# Editing a minibinder against a bacterial enolpyruvate transferase domain

Target, a bacterial enolpyruvate transferase domain-containing protein: MSTQRNYQVLPGGNITGQIRVPGDKSISHRAVIFGAIADGITEVTGFLEGEDALATLSAFRQMGVTIEGPDAGKVMIHGVGIHGLSAPTTPLDLGNSGTSMRLLCGLLSGQAFNSTLIGDSSLAKRPMGRVIDPLAKMGSVVASNEGRLPLHVQGGNTLYAMEYALPMASAQVKSCLLLASLYAEGATTTIEPAPTREHL

Starting design, an 82-residue minibinder: DYAAADFVVKKDDKRVAFFVDAASPKKNDDGTYDYNFLALVAKRKGDKSDKPKFVAGTIPLGPDDKVSISLDDDKVTITVTS

In the starting design, the binder's sixth strand pairs with the target's N-terminal strand, from Thr3 to Val9. The binder's middle strands lie against target helices bearing Ile27, Arg30, Phe34, Ala38 and Leu182, while its loops reach target Asp39, Ile82 and His83. All structures and binding effects described here come from computation, and none has been measured. Each round makes its edits on the best design so far and is compared with that design.

## The first strand and the helical face

Round 1 makes V8L in the binder's first strand, where Val8 has no stable contact with the target. The edit is predicted to strengthen binding and is carried forward. Leu8 rests against target Leu178 and Ser181, and its backbone hydrogen-bonds to target Glu192. The longer side chain probably reaches nonpolar surface that valine cannot.

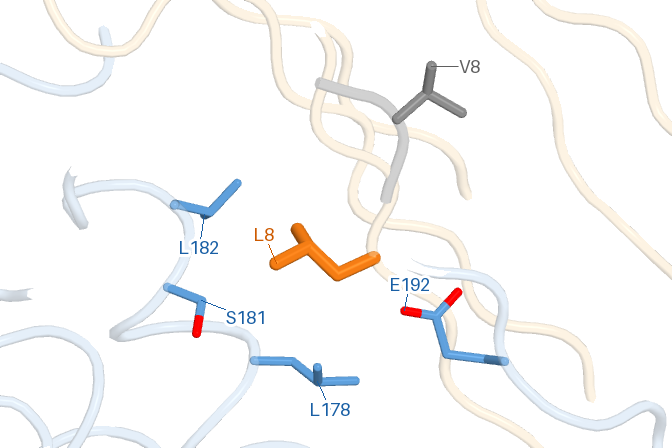
V8L beside target Leu178, Ser181, Leu182 and Glu192, with the old binder laid onto the new pose, the old side chain gray, the new one orange and target residues blue. The close-ups each come from a single predicted structure, whose polar contacts are dashed; the text goes by what most predictions agree on, which may be fewer bonds.

Round 2 combines K53E and F54Y in the fourth strand. Binder Lys53 touches target Gly12, and Phe54 sits among target Ile15, Ala31, Phe34, Gly35, Ala38 and Thr42. Predicted binding is much weaker. Glu53 meets target Pro11 and Ile15, while Tyr54 hydrogen-bonds to the backbone of target Ala31. Burying a hydroxyl in this largely nonpolar pocket may be costly, though the charge reversal could also be responsible.

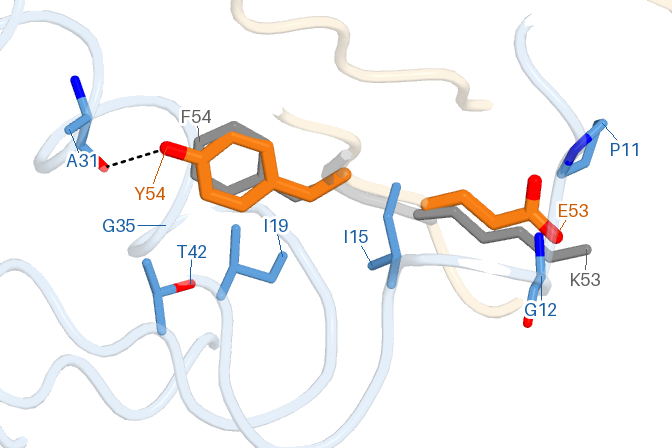
F54Y and K53E with target Pro11, Gly12, Ile15, Ala31 and Gly35.

## The strand pairing and neighboring loops

Round 3 introduces I78Q in the sixth strand, where isoleucine pairs its backbone with target Tyr7 and lies against target Val9. This is predicted to weaken binding. Gln78 keeps both contacts, which suggests that a branched, nonpolar side chain fits beside the valine better than a flexible, polar one.

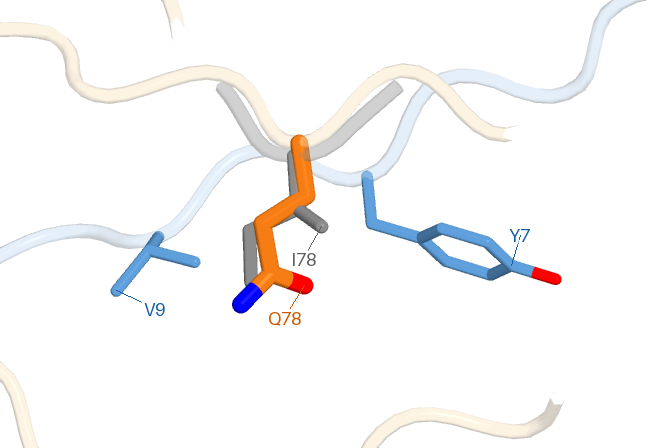
I78Q next to target Tyr7 and Val9.

Round 4 tests P52R. This loop proline nestles against target Ala38, Gly81 and Ile82 and shares a backbone hydrogen bond with target Asp39. Predicted binding is far weaker. Arg52 only grazes Ala38 and Asp39, and binder Ala42 loses target Ile82. Proline's compact ring probably both fills the niche and sets the loop's shape.

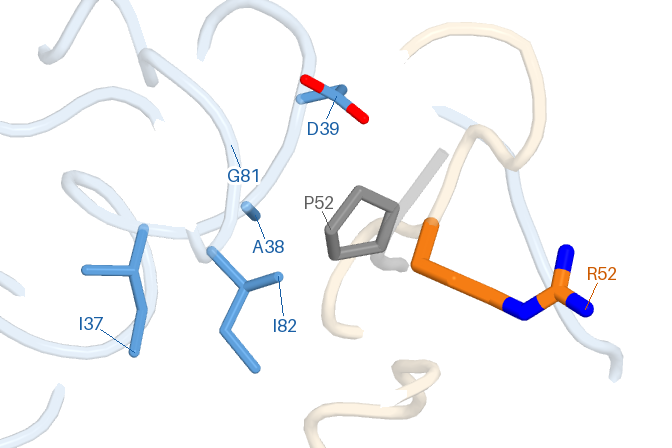
P52R with target Ile37, Ala38, Asp39, Gly81 and Ile82.

In round 5, F37N replaces a third-strand phenylalanine that touches target Val9. The edit is predicted to weaken binding greatly. The complex cannot be modelled with confidence, so the new contacts are unknown. The ring may support the binder's fold as well as cover the valine.

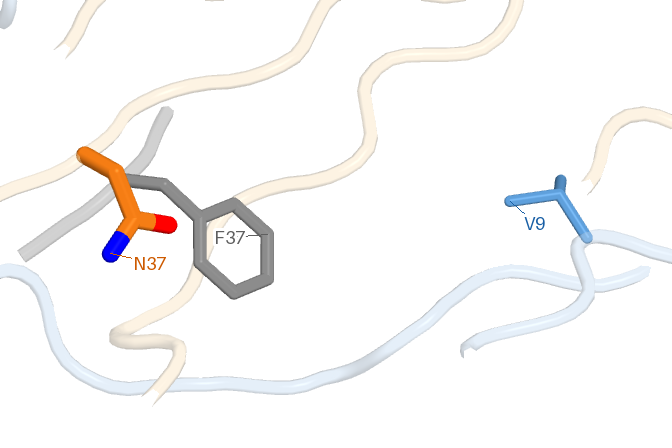
F37N and target Val9.

Round 6 pairs A42D with K75F. Binder Ala42 rests on target Ile82, while Lys75 brushes target Gln8 and Pro11. Predicted binding is much weaker. Phe75 gains contact with target Gln8 and Leu10, but Asp42 hardly reaches Ile82, and binder Arg44 loses its hydrogen bonds to target His83 and Ala184. A charge beside isoleucine is a plausible cause, although neither edit is tested alone.

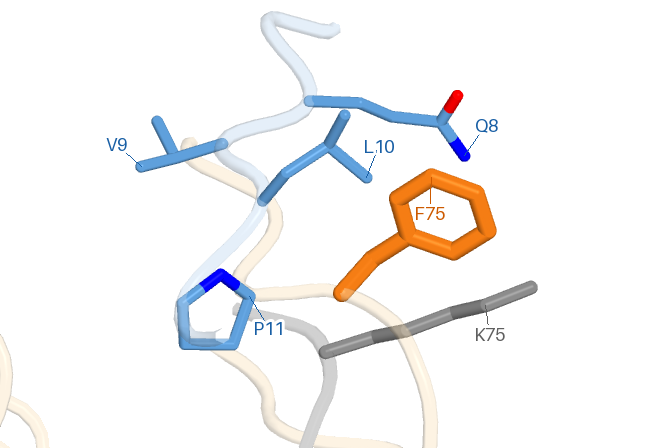
K75F beside target Gln8, Val9, Leu10 and Pro11.

Round 7 makes K43S at the end of the third strand, where the lysine only skims target Ile82 and His83. Predicted binding is essentially unchanged, and the edit is not kept. Ser43 is just as marginal, so this side chain appears to contribute little.

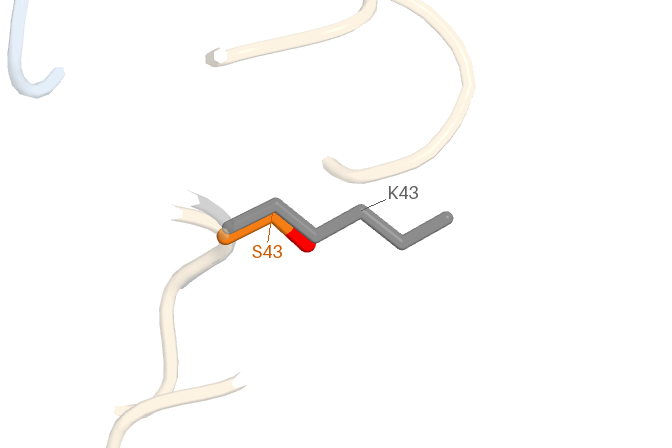
K43S, with no target residue close enough to be drawn.

## The rim around target Leu182 and Ala184

Round 8 combines R15T and K53T. Binder Arg15 lies on target Leu182 and hydrogen-bonds to the backbone of target Ala184 and Gly186, while Lys53 touches target Gly12. The pair is predicted to weaken binding sharply. Thr53 gains a hydrogen bond to Gly12, but Thr15 keeps only the Leu182 contact. Losing arginine's long reach to the backbone may explain the result, though the effect of K53T cannot be separated.

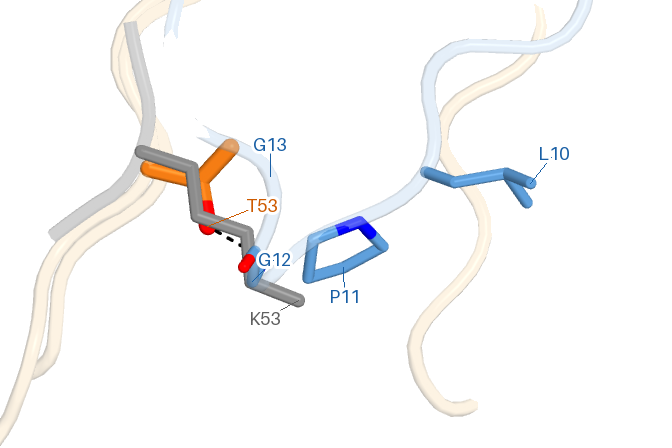
K53T alongside target Leu10, Pro11, Gly12 and Gly13.

Round 9 brings K10E, K45P and I69V. Binder Lys10 hovers near target Glu185 through Thr190, Lys45 grazes target His83, and Ile69 has no lasting target contact. Predicted binding is stronger, and all three edits are carried forward. Glu10 touches target Ala187 and hydrogen-bonds to the backbone of target Thr188. Pro45 lies against target Tyr183, Val69 stays out of the interface, and binder Leu8 gains a backbone pairing with target Thr190. Closer seating along this rim may account for the gain, which belongs to the set as a whole.

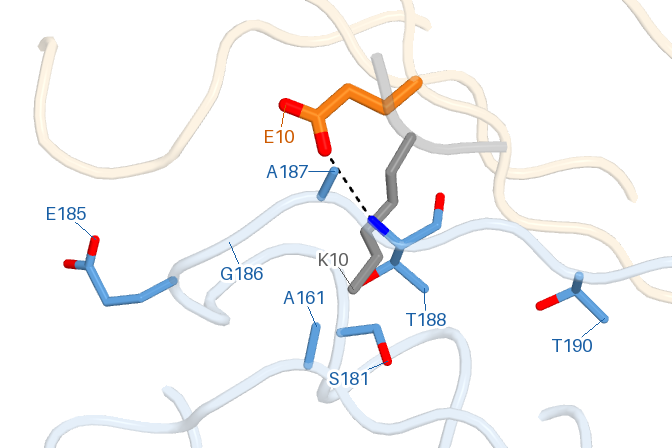
K10E with target Ser181, Glu185, Ala187, Thr188 and Thr190.

## The central sheet and its edges

Round 10 tests F37V with A56R. Binder Phe37 touches target Val9, and Ala56 fits against target Ile15 and Ile19. The edits are predicted to weaken binding. Val37 has no steady hold on the target, and Arg56 makes only glancing contacts around target Ile15. Both positions give up nonpolar packing, so either could contribute.

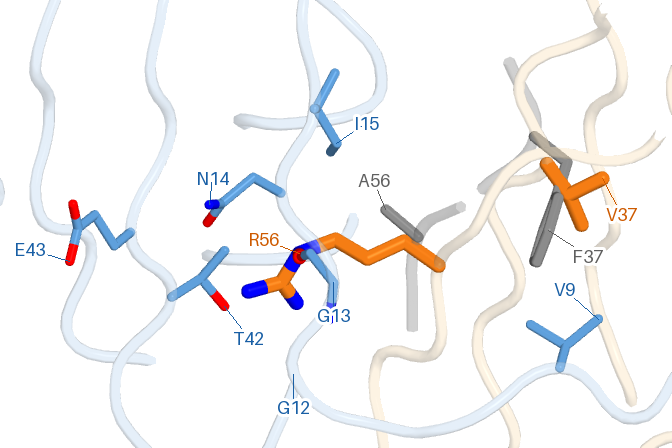
A56R and F37V with target Val9, Gly13, Asn14, Ile15 and Thr42.

Round 11 joins A39M and P52L. Binder Ala39 scarcely reaches target Phe34, while Pro52 occupies its niche by target Ala38, Gly81 and Ile82. Predicted binding is far weaker. Met39 reaches target Val9, and Leu52 touches target Ile37, Ala38 and Ile82, but the backbone-to-backbone bond with target Asp39 is lost. As in round 4, the loop may need proline's geometry, although the bulkier methionine could also interfere.

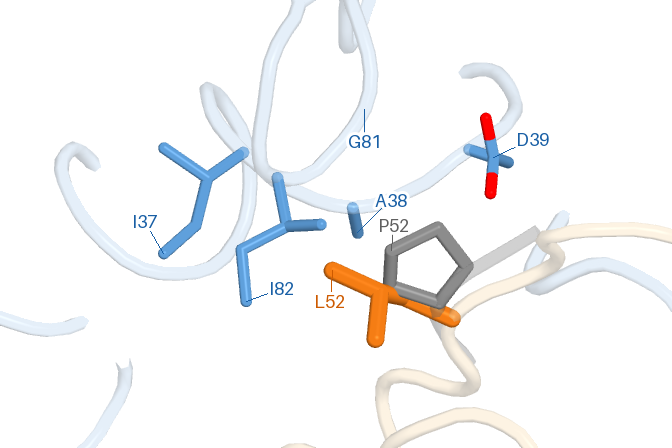
P52L among target Ile37, Ala38, Asp39, Gly81 and Ile82.

Round 12 combines F37V with S82Y. Binder Phe37 covers target Val9, and the terminal Ser82 pairs with the backbone of target Thr3 and hydrogen-bonds to target Arg5. Predicted binding is weaker. Tyr82 keeps the pairing and spreads over target Thr3 through Arg5, but loses the bond to Arg5. Val37 again fails to hold Val9, and its recurrence points toward a need for the phenyl ring without proving it.

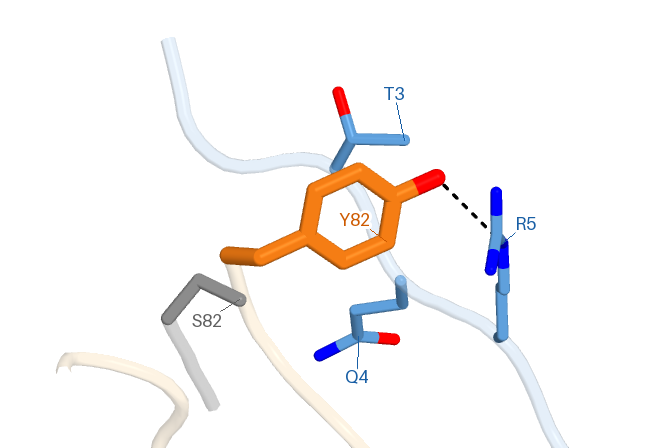
S82Y beside target Thr3, Gln4 and Arg5.

Round 13 makes Y2S and I78Y. Binder Tyr2 rests on target Thr196 and Leu200, and Ile78 adjoins target Tyr7 and Val9. Together they are predicted to weaken binding. Ser2 trades its packing for a hydrogen bond to target Ser26, while Tyr78 keeps the strand pairing and leans on Tyr7 and Val9. Lost aromatic contact at position 2 or a poorer fit at 78 could be responsible.

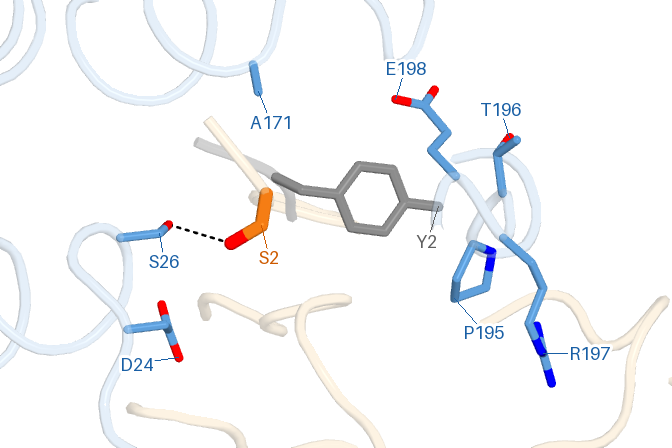
Y2S with target Asp24, Ser26, Pro195, Thr196 and Arg197.

Round 14 introduces A56S, replacing the alanine against target Ile15 and Ile19. Predicted binding stays about the same, and the edit is left behind. Ser56 retains the Ile19 contact, suggesting that a small side chain is adequate here even when polar.

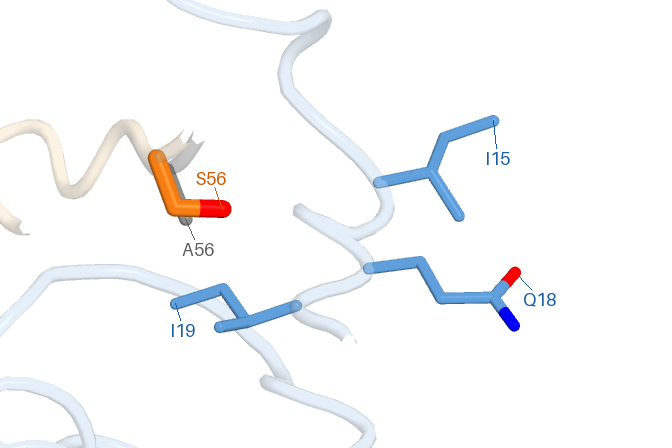
A56S near target Ile15, Gln18 and Ile19.

Round 15 pairs V67I with T79Q. Binder Val67 brushes target Glu192, while Thr79 touches target Gln4 and hydrogen-bonds to target Asn6. Predicted binding is little changed, and neither edit is kept. Ile67 has no stable target contact, and Gln79 bonds to Gln4 instead of Asn6, probably an even exchange.

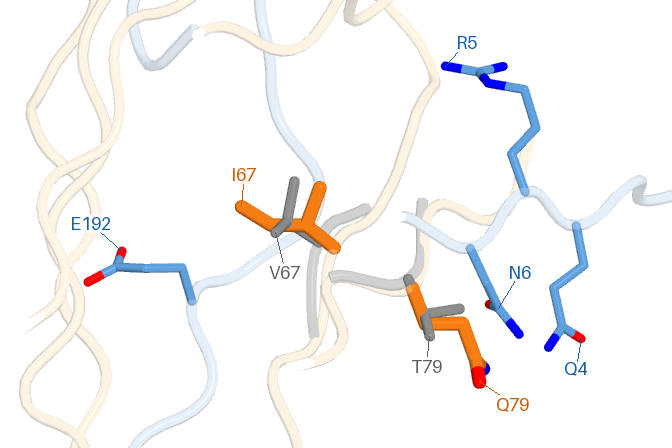
T79Q and V67I with target Gln4, Arg5, Asn6 and Glu192.

## The helices around target Arg30 and Phe34

Round 16 tests F18Y, L40V and I78M. Binder Phe18 grazes target Leu178, Leu40 spans target Phe34, Ile37 and Ala38, and Ile78 lies on target Val9. The combination is predicted to weaken binding substantially. Tyr18 remains marginal, Val40 reaches only Phe34, and Met78 keeps its backbone pairing but loses Val9. Thinner packing in two places is a likely explanation, with the individual shares unresolved.

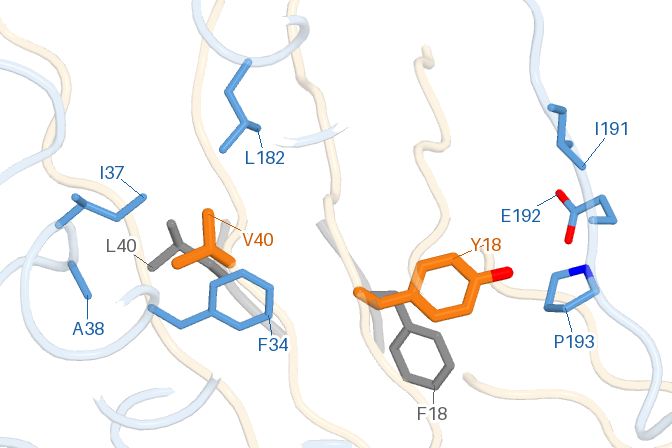
L40V and F18Y with target Phe34, Ile37, Ala38, Leu182 and Ile191.

Round 17 combines D6E and N36I. Binder Asp6 touches target Lys174 and hydrogen-bonds to target Ser175, while Asn36 lies against target Ile27. Predicted binding is stronger, and both edits are carried forward. Glu6 keeps the Ser175 bonds, forms a salt bridge with target Arg30 and touches target Leu178. Ile36 gives Ile27 a nonpolar partner. Glutamate's extra reach and the better hydrophobic match may each help.

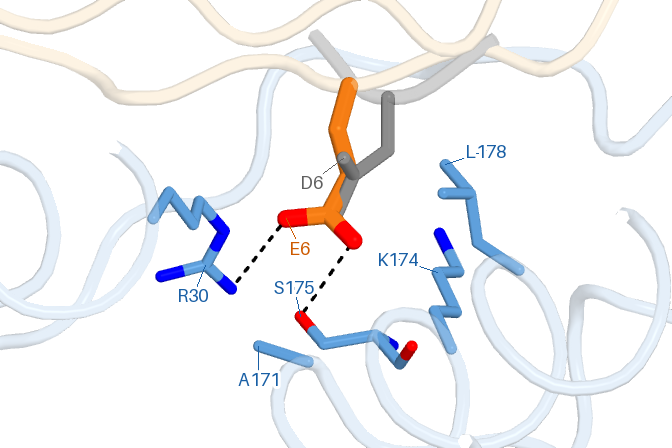
D6E with target Arg30, Lys174, Ser175 and Leu178.

Round 18 makes F19M and A23I. Binder Phe19 lies across target Ser26, Ile27 and Arg30, and Ala23 only skims target Ile19. Predicted binding is much weaker. Neither new side chain holds a steady target contact, and binder Glu6 loses target Leu178. Removing the broad aromatic face is a plausible cause, though A23I may contribute.

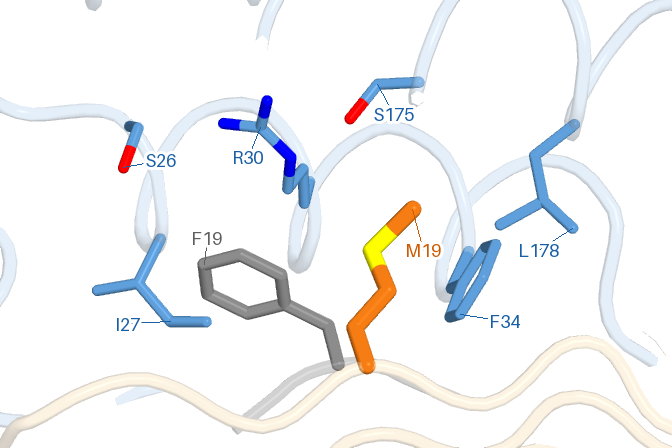
F19M with target Ser26, Ile27, Arg30 and Phe34.

## What the target favors

The best design overall comes from round 17 and carries D6E, V8L, K10E, N36I, K45P and I69V. Its predicted binding is far stronger than that of the starting design, and its interface is modelled with confidence.

Final design: DYAAAEFLVEKDDKRVAFFVDAASPKKNDDGTYDYIFLALVAKRPGDKSDKPKFVAGTIPLGPDDKVSVSLDDDKVTITVTS

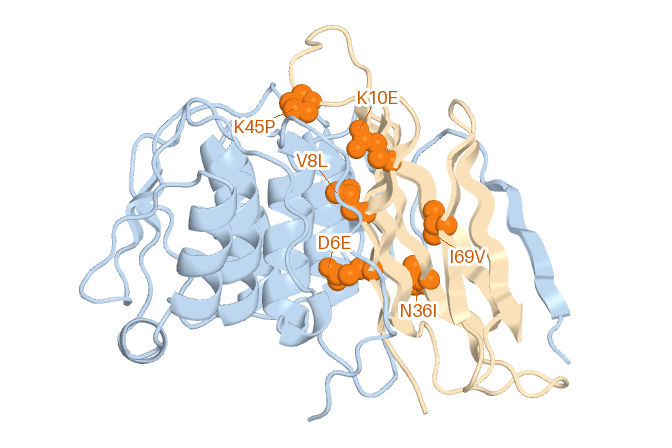
The whole final complex, with the target pale blue, the binder pale orange and side chains that differ from the start as orange spheres.

The predictions favor a binder that pairs its sixth strand with the target's N-terminal strand and covers the nearby helices with nonpolar side chains. Single edits give the clearest support to four binder residues: Leu8 against target Leu178, Phe37 and Ile78 around target Val9, and Pro52 beside target Ala38 and Ile82.

Combined edits suggest, less directly, keeping binder Phe19 and Ile36 against target Ile27, and binder Leu40 and Phe54 against target Phe34. The favored polar residues are Glu6, which reaches target Arg30 and Ser175, and Arg15, which bonds to the target backbone around Ala184. Binder Glu10 and Pro45 suit the adjoining rim as part of a set.

Binder positions 43, 67 and 79 tolerate the substitutions tried, and position 56 accepts alanine or serine. The predictions argue against replacing Pro52, Phe37 or Ile78, and more tentatively against shortening Arg15 or Leu40, placing a charge at 42 or 56, or adding a hydroxyl at 54. A new contact does not by itself improve predicted binding, particularly when it comes with a loss of close packing or backbone hydrogen bonds.